# A nanobody against anthranilate/aminodeoxychorismate synthase component II

The target was anthranilate/aminodeoxychorismate synthase component II from a Planctomycetota bacterium.

Target sequence: MLLIVDNRDSFTFNLVQALRGMGQEVRVRPASTLDARAVRALDPQRIVIGPGPGRPETAGASLEIIRAFAGALPILGVCLGHQAIAVQLGARLVVSRHLKHGQTTRITHSGVGLFRGLPSPLDQTRYNSLTIDPDSLPEELEITAHDGFGEIMGVRHRLWPLEGVQFHPEAIRSCRGIEVLRNFVEPWPSVPAEHAPSSVTTASTDTPELARHAP

Starting nanobody, numbered sequentially like the target rather than by an antibody scheme: QVQLQESGGGLVQAGGSLRLSCATSTHTSSIRAMAWFRQAPGKEREFVAVLTRKLGRTDYANSVKNRFTISRDNAKNTVYLQMNSLKPEDTAVYYCAALVLVVDGGIEALDVNWGQGTQVTVSS

Folding the sequences together gives this model.
């Protein structure tokens, strides 16, 4: 079961439709109704932190869910969810001087993670007014994509299946957006191959209870 | 404003190397990252490489990975792009860019300052 944490965005329906179209059992819960206990009771295999208005600090339990489950379960952050991953790990957000709402932008990516097997560049739809300050990006996150102004458009954790994209792969005008989402839900590669790591890498240190420490 | 001056472009044969330089006019924590972009004739400007100010984190476009290296000399306020194993497809105007924090109406915003560009031509 794949859990979508809904941050009250009109694009959440597009995420649901895309992921169900890939054969995923999708459940949607408003972020305001969740906490770590509620998510454990749902027992998801994967979590998507969806888009939404405002800042991640005010997006219900999105930060708490990332804190509790990063390293234990695959997590994808989309738009606000991407920002929530970065903020939970210590990055800061600033205003973008290059505001683009509902327009496509050219994304250059590094061909890893969500972008494996995809051409670069790709055109993707973006709606964000906030962007990651690149000087605040924590050591645990690597950059995976940029736009034509050098703004960060994708990140992934170096060790955990924790990835985010600032753009909307679920949007109709996002070139190969379905393939970006497929790279989240399918093992790499999509079949058991002798040479490929599983998309569910289970090192003993990757569980939240083993890898997570309170400061 | 951050002022940027690129140098080091030129004509080179395929398989050759060039090093681009970008001197900045200012000592500043307002610069959050330095980047290189390029624009080939008839194409849109595309990201090439980035170096973050504080931790020196780097990232590269997939097309230049393992061939290009971004680096800096803080004493000279200069960022470099070492370009090895050059291909005709690398022919472009190369732009240095500074991603800067500016204060706009009391709010910090990320903006980009561009250099004037330097031509790199790779002959086959």
């Amino acid at each position: 079961m794949l859990l979508i944490v809904d941050n009250r965005d009109s694009f959440t329906f597009n995420l649901v439709q895309a992921l169900r179209g890939m054969g995923q059992e999708v459940r949607v819960r408003p972020a305001s109704t969740l906490d770590a206990r509620a998510v454990r009771a749902l027992d998801p295999q994967r979590i998507v932190i969806g888009p939404g208005p405002g800042r991640p600090e005010t997006a219900g339990a999105s930060l708490e869910i990332i804190r509790a489950f990063a390293g234990a379960l695959p997590i994808l952050g989309v738009c606000l969810g991407h920002q929530a991953i970065a903020v939970q790990l210590g990055a800061r957000l600033v205003v973008s001087r290059h505001l683009k709402h509902g327009q496509t932008t050219r994304i250059t990516h590094s061909g890893v993670g969500l972008f494996r097997g995809l051409p670069s560049p790709l055109d993707q739809t973006r709606y964000n007014s906030l962007t990651i300050d690149p000087d605040s990006l924590p050591e645990e996150l690597e950059i995976t994509a940029h736009d034509g102004f050098g703004e960060i458009m994708g990140v992934r954790h170096r060790l955990w299946p924790l990835e985010g994209v600032q753009f909307h792969p679920e949007a109709i005008r996002s070139c190969r957006g379905i393939e970006v989402l497929r790279n989240f839900v399918e093992p790499w590669p999509s079949v058991p191959a002798e040479h490929a790591p599983s998309s569910v890498t289970t090192a003993s240190t990757d569980t939240p209870e083993l890898a997570r420490h309170a400061p | 404003q951050v002022q940027l001056q690129e140098s080091g472009g030129g004509l080179v044969q395929a398989g050759g190397s060039l090093r681009l330089s970008c001197a900045t006019s200012t000592h500043t924590s307002s610069i959050r990252a330095m980047a290189w972009f390029r624009q080939a004739p008839g194409k849109e400007r595309e990201f090439v490489a980035v170096l973050t100010r504080k931790l020196g984190r780097t990232d590269y476009a997939n097309s230049v990975k393992n061939r290009f290296t971004i680096s800096r000399d803080n004493a000279k306020n200069t960022v470099y792009l070492q370009m090895n194993s050059l291909k005709p497809e690398d022919t472009a105007v190369y732009y240095c860019a500074a991603l800067v924090l500016v204060v706009d109406g009391g709010i910090e915003a990320l903006d980009v300052n561009w250099g004037q560009g330097t031509q790199v031509t790779v002959s086959s």

All structures and binding outcomes described here were predicted by computer, and none was measured.

## The CDR3 and CDR2 loops

The first round changed L to F at position 101, in the binder's CDR3. The variant looked like a much worse binder in the model than the starting design. L101 had rested against the target's V94, whereas with phenylalanine no reliable bound arrangement emerged. The rigid ring may have been too large for a site that accommodated leucine.

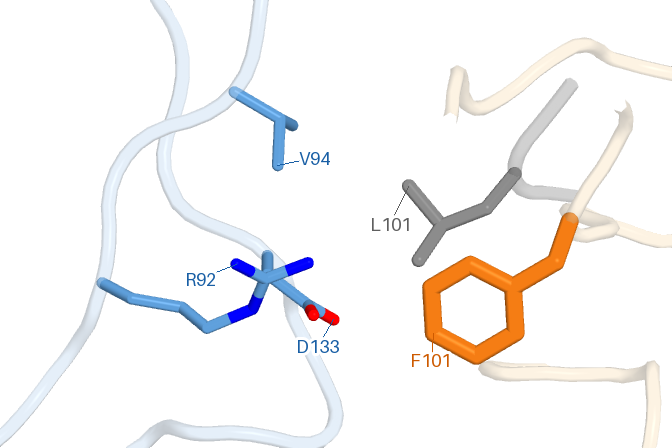
L to F at position 101, overlaid on the earlier pose near R92, V94 and D133, with the old side chain gray, the new one orange and target residues blue. The close-ups each come from a single predicted structure, whose polar contacts are dashed; the description keeps to bonds found in a majority of the models.

Round two substituted L to N at position 99, also in CDR3. According to the structural model, this greatly decreased binding. L99 had lain against the target's G150, and the variant could not be placed with confidence. Glycine leaves its backbone open to close packing, and a polar amide probably covered that surface less favorably than leucine.

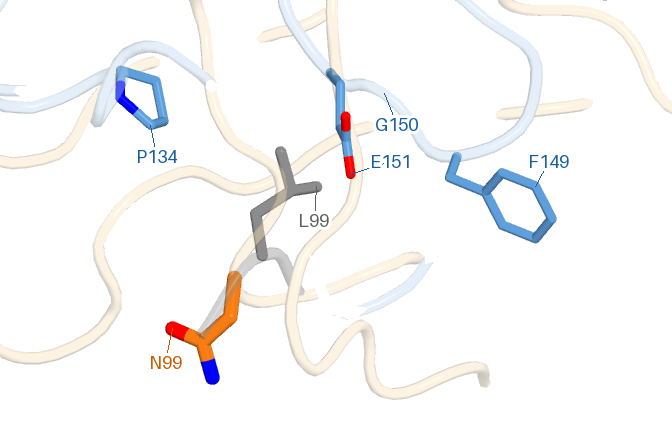
L to N at position 99, overlaid on the earlier pose near target residues F149, G150 and E151.

Round three made K to Y at position 54, in CDR2. For this binder, the substitution was predicted to hinder binding severely. K54 had packed against the target's D135 and formed a hydrogen bond to it through the backbone. The variant's position on the target was uncertain, but a flexible, positive side chain plausibly suited this acidic neighbor better than a neutral ring.

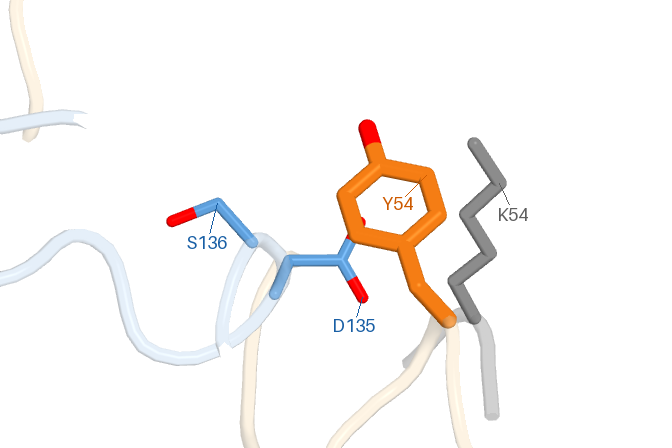
K to Y at position 54, overlaid on the earlier pose beside target residues D135 and S136.

Round four returned to CDR3 with A to W at position 109. In silico, the variant's affinity declined steeply relative to the starting design. The small A109 had fitted against the target's V95 and R97, and tryptophan yielded no dependable complex. Because the binder's flanking E108 and L110 made backbone hydrogen bonds to those target residues, a bulky indole may have held the chains too far apart.

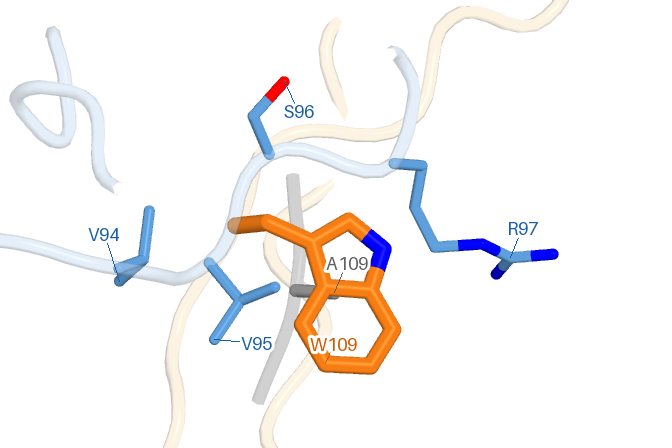
A to W at position 109, overlaid on the earlier pose along target residues V94 to R97.

Round five changed L to I at position 110. This variant looked like a worse binder in the prediction than the working design, which was still the starting sequence. Isoleucine kept the backbone hydrogen bonds to the target's V95 and R97, but touched V94 in place of T131 and P134. Elsewhere, the binder's L101 lost the target's V94, while its W114 reached the target's F149. Moving the branch closer to the backbone apparently made the packing less favorable.

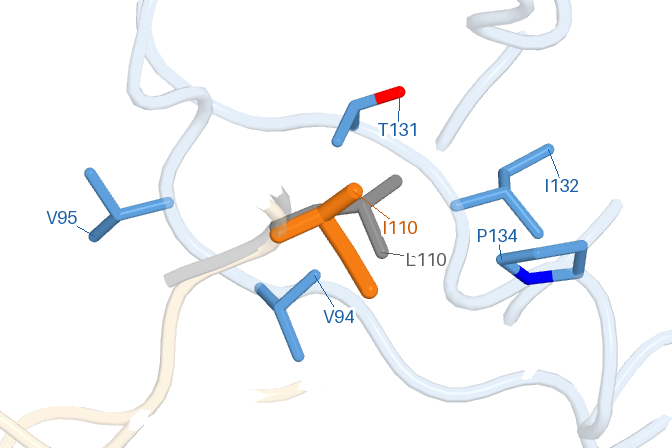
L to I at position 110, among target residues V94, V95, T131 and P134.

Round six substituted L to T at position 55, in CDR2. According to the structural model, binding fell sharply. L55 had only grazed the target's D135, L137 and E139, yet the threonine variant had no trustworthy pose. Such light contacts did not explain so large an effect, which may instead have involved the shape of the loop.

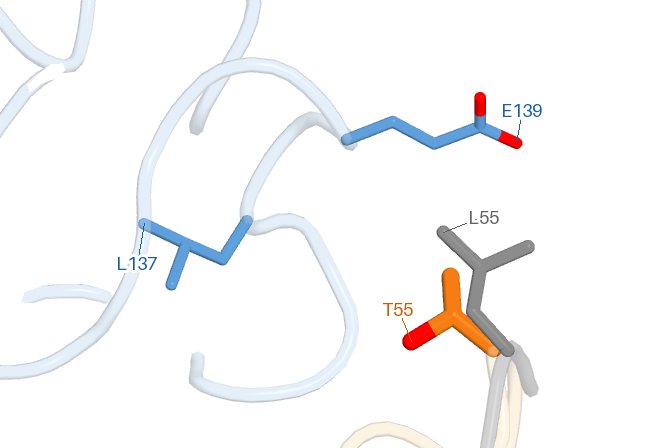
L to T at position 55, overlaid on the earlier pose near target residues L137 and E139.

## Around the target's R97 and H146

Round seven made D to Y at position 111, in CDR3. For this binder, the substitution was predicted to help binding, and the variant became the working design. D111 had packed on the target's R97, formed a salt bridge with it and hydrogen-bonded to H98. Tyrosine kept only the packing, but an aromatic face can pair well with arginine's flat, charged end.

The surrounding interface adjusted too. The binder's F47, D59 and A97 gained contacts with the target's G148, H146 and F149, respectively. Its A33 and T52 left the target's P134, and its R57 lost a hydrogen bond to the target's backbone at P138. The benefit may therefore have come partly from these wider changes.

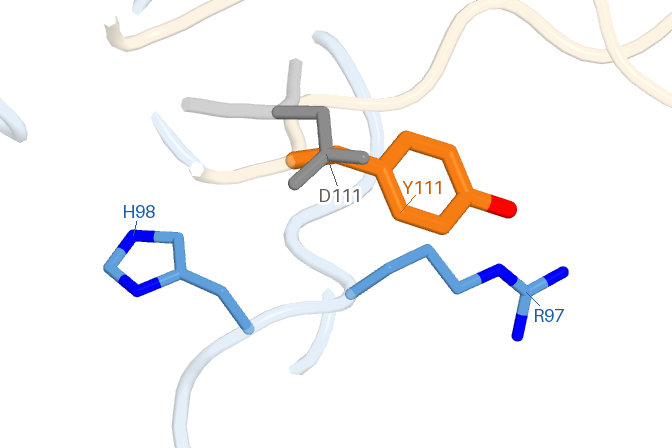
D to Y at position 111, beside target residues R97 and H98.

Round eight, now with Y111 in place, changed I to R at position 107 of CDR3. In silico, affinity dropped far below that of the working design. I107 had made a nonpolar contact with the target's V95, and the arginine variant found no convincing pose. It probably lost that fit while bringing a positive charge near the target's R97.

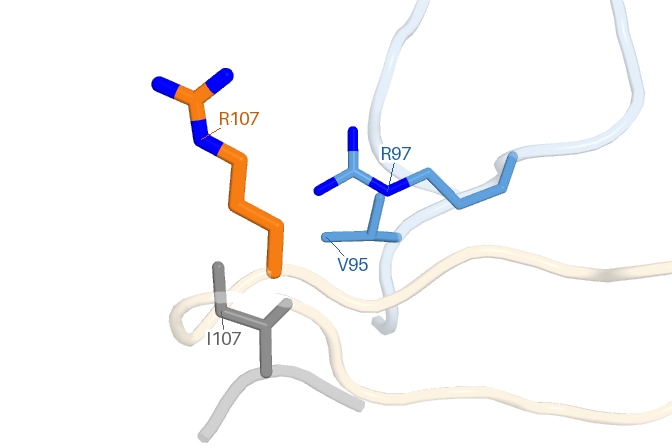
I to R at position 107, overlaid on the earlier pose near target residues V95 and R97.

Round nine substituted Y to N at position 111. The variant looked like a far weaker binder in the model than the working design. Asparagine hardly reached the target's R97, and the nanobody shifted, with its F47, K54 and A97 losing their packing on the target's G148, D135 and F149. Aspartate had offered the arginine an opposite charge and tyrosine a broad ring; asparagine presumably fared poorly because it offered neither.

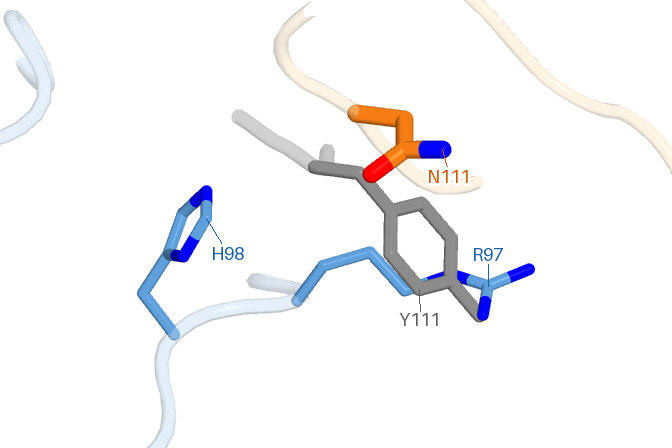
Y to N at position 111, beside target residues R97 and H98.

Round ten made D to T at position 59, in CDR2. According to the structural model, this left binding essentially unaffected, and D59 was retained. Aspartate had both packed against the target's H146 and hydrogen-bonded to it, while threonine kept just the packing. That hydrogen bond therefore seemed to contribute little, perhaps because water could satisfy the same groups.

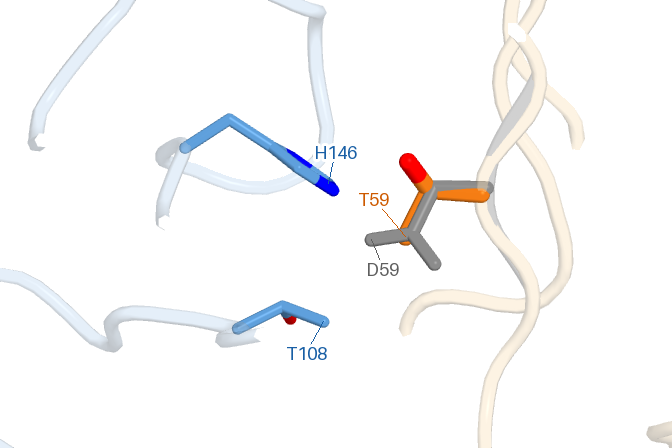
D to T at position 59, near target residues T108 and H146.

## CDR1 and the side chains of CDR3

Round eleven changed R to G at position 32, in CDR1. For this binder, the substitution was expected to hinder binding greatly. R32 had lain across the target's D133, P134 and D135, forming salt bridges with both aspartates. With glycine, the model could not settle on a complex. Losing the charge pairing was a likely cause, although glycine could also have loosened the loop.

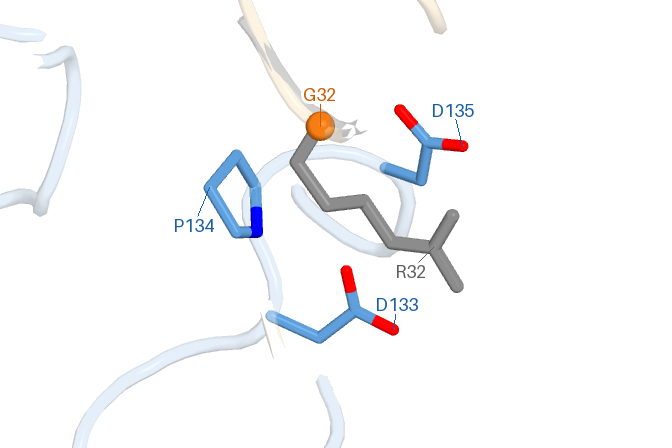
R to G at position 32, overlaid on the earlier pose at target residues D133, P134 and D135.

Round twelve substituted L to S at position 110. In silico, the variant's affinity declined markedly relative to the working design. Here L110 had packed on the target's V94 and made backbone hydrogen bonds to V95 and R97, while serine gave no reliable pose. Serine has the same backbone groups, so together with the isoleucine result this suggested that leucine's nonpolar bulk and particular shape both mattered.

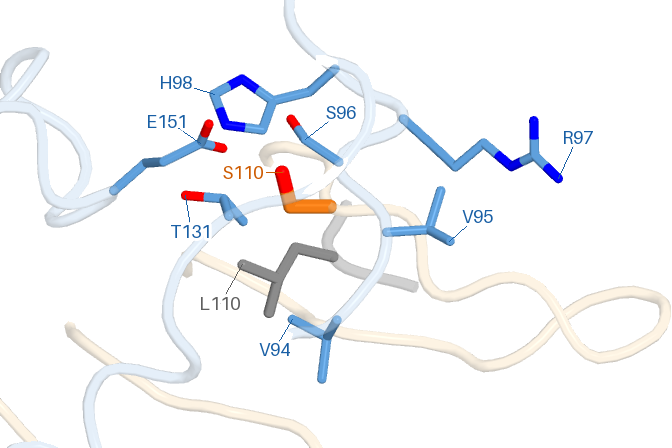
L to S at position 110, overlaid on the earlier pose near target residues V94 to H98, T131 and E151.

Round thirteen made V to I at position 112, in CDR3. The variant looked like a much poorer binder in the prediction than the working design. Both side chains packed against the target's H98 and F149, so the contacts did not account for the loss. Crowding by the extra carbon was one possibility.

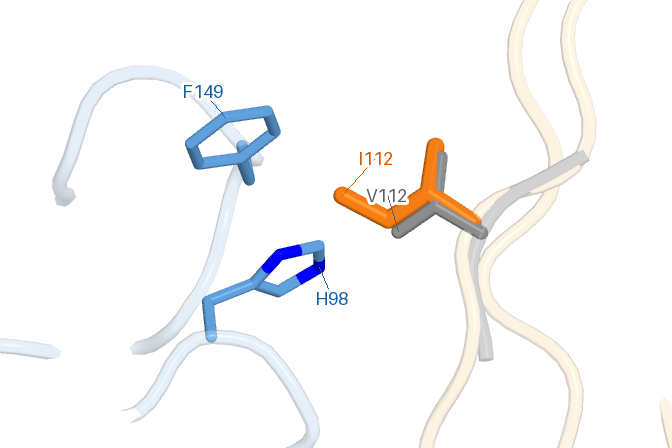
V to I at position 112, with the earlier binder overlaid on the new pose beside target residues H98 and F149.

Round fourteen changed L to I at position 101. According to the structural model, this decreased binding by a wide margin. Isoleucine still touched the target's V94, but the nanobody moved. Its R32 lost the salt bridge to the target's D135, and its F47 and K54 came away from the target's G148 and D135. Since phenylalanine had also fared badly, the position appeared to need leucine's shape as well as its nonpolar character.

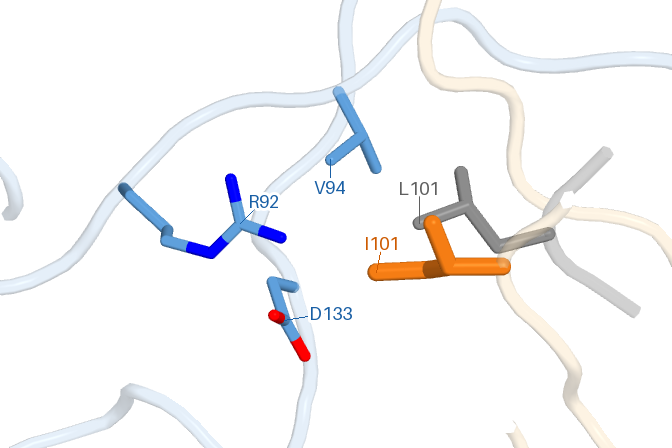
L to I at position 101, near target residues R92, V94 and D133.

Round fifteen substituted I to Y at position 107. For this binder, the change was predicted to hinder binding strongly. No credible complex emerged to show what replaced the contact between the binder's I107 and the target's V95. Tyrosine and arginine are both longer and more polar than isoleucine, so the site seemed to prefer a compact aliphatic group.

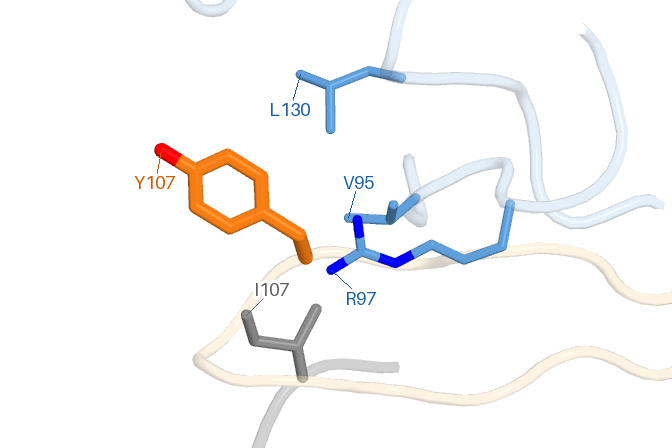
I to Y at position 107, overlaid on the earlier pose near target residues V95, R97 and L130.

## The target's surface from D133 to H146

Round sixteen made R to F at position 57, in CDR2. In silico, the variant's affinity improved over the working design, and F57 was carried forward alongside Y111. R57 had hydrogen-bonded to the target's backbone at L141, but had also sat close to the target's positively charged R158. Phenylalanine packed instead on the target's I143 and H146, and the binder's L55 came to rest on the target's L137. Relief of repulsion and added nonpolar contact probably outweighed the lost hydrogen bond.

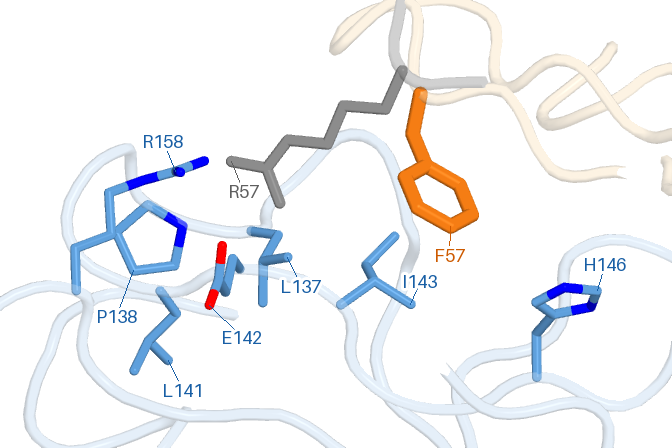
R to F at position 57, among target residues L137, L141, I143, H146 and R158.

Round seventeen changed R to A at position 32. The variant looked like a far worse binder in the model than the working design. Alanine still touched the target's P134 but lost the packing and salt bridges with D133 and D135. A new hydrogen bond from the binder's K54 to the target's backbone at D135 did not compensate. Because alanine lacks glycine's unusual flexibility, the two results pointed to the missing arginine side chain as their common cause.

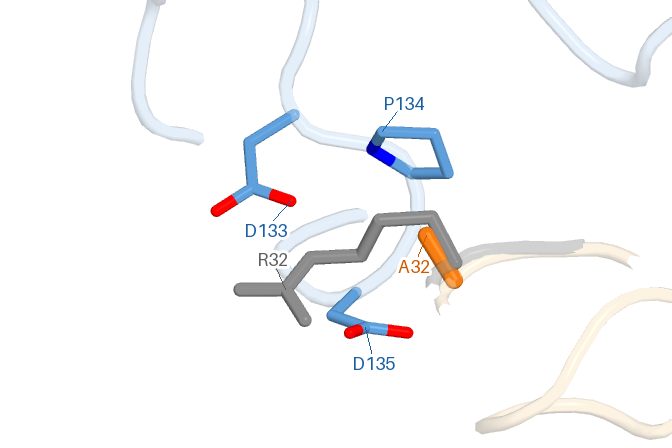
R to A at position 32, at target residues D133, P134 and D135.

## The assembled interface

The best design overall carried two substitutions, R to F at position 57 and D to Y at position 111. It was predicted to bind far better than the starting nanobody, with a confidently modelled interface.

Its sequence: QVQLQESGGGLVQAGGSLRLSCATSTHTSSIRAMAWFRQAPGKEREFVAVLTRKLGFTDYANSVKNRFTISRDNAKNTVYLQMNSLKPEDTAVYYCAALVLVVDGGIEALYVNWGQGTQVTVSS

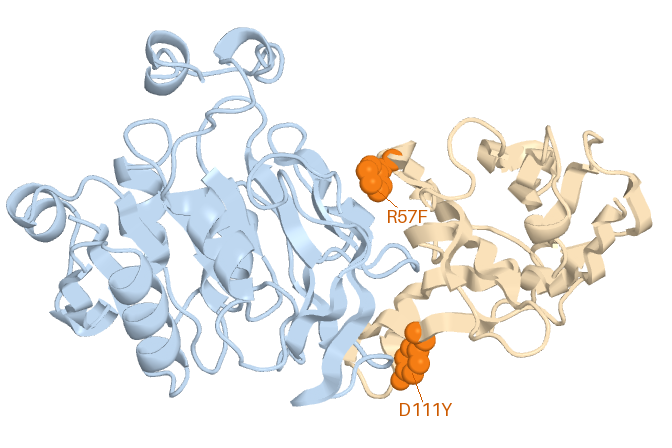
The whole final complex, with the target pale blue, the binder pale orange and the side chains that differ from the start as orange spheres.

## What the target wants from a binder

Along the target's V94 to H98, the predictions favored a closely fitted CDR3, held by backbone hydrogen bonds from the binder's E108 and L110 and a salt bridge from E108 to the target's R92. The preferred binder side chains were leucine at 101 and 110, isoleucine at 107, a small alanine at 109 and valine at 112. At 111, facing the target's R97, tyrosine was favored over aspartate, and asparagine was strongly disfavored.

At the target's acidic D133 and D135, the predictions favored positive side chains on the binder: arginine at 32 and lysine at 54, alongside the untested R53. Near the target's I143, H146 and R158, they preferred a neutral aromatic ring at binder position 57, while 59 accepted aspartate or threonine. Leucine was favored over smaller polar residues at binder positions 55 and 99. The framework's F37, F47 and W114 added packing around the target's G148 and F149, though none was varied.

The predictions argued against removing positive charge from the acidic patch, placing it beside the target's arginines, or putting bulky or polar groups into the snug aliphatic sites of CDR3. Even conservative exchanges among leucine, isoleucine and valine were predicted to weaken binding there.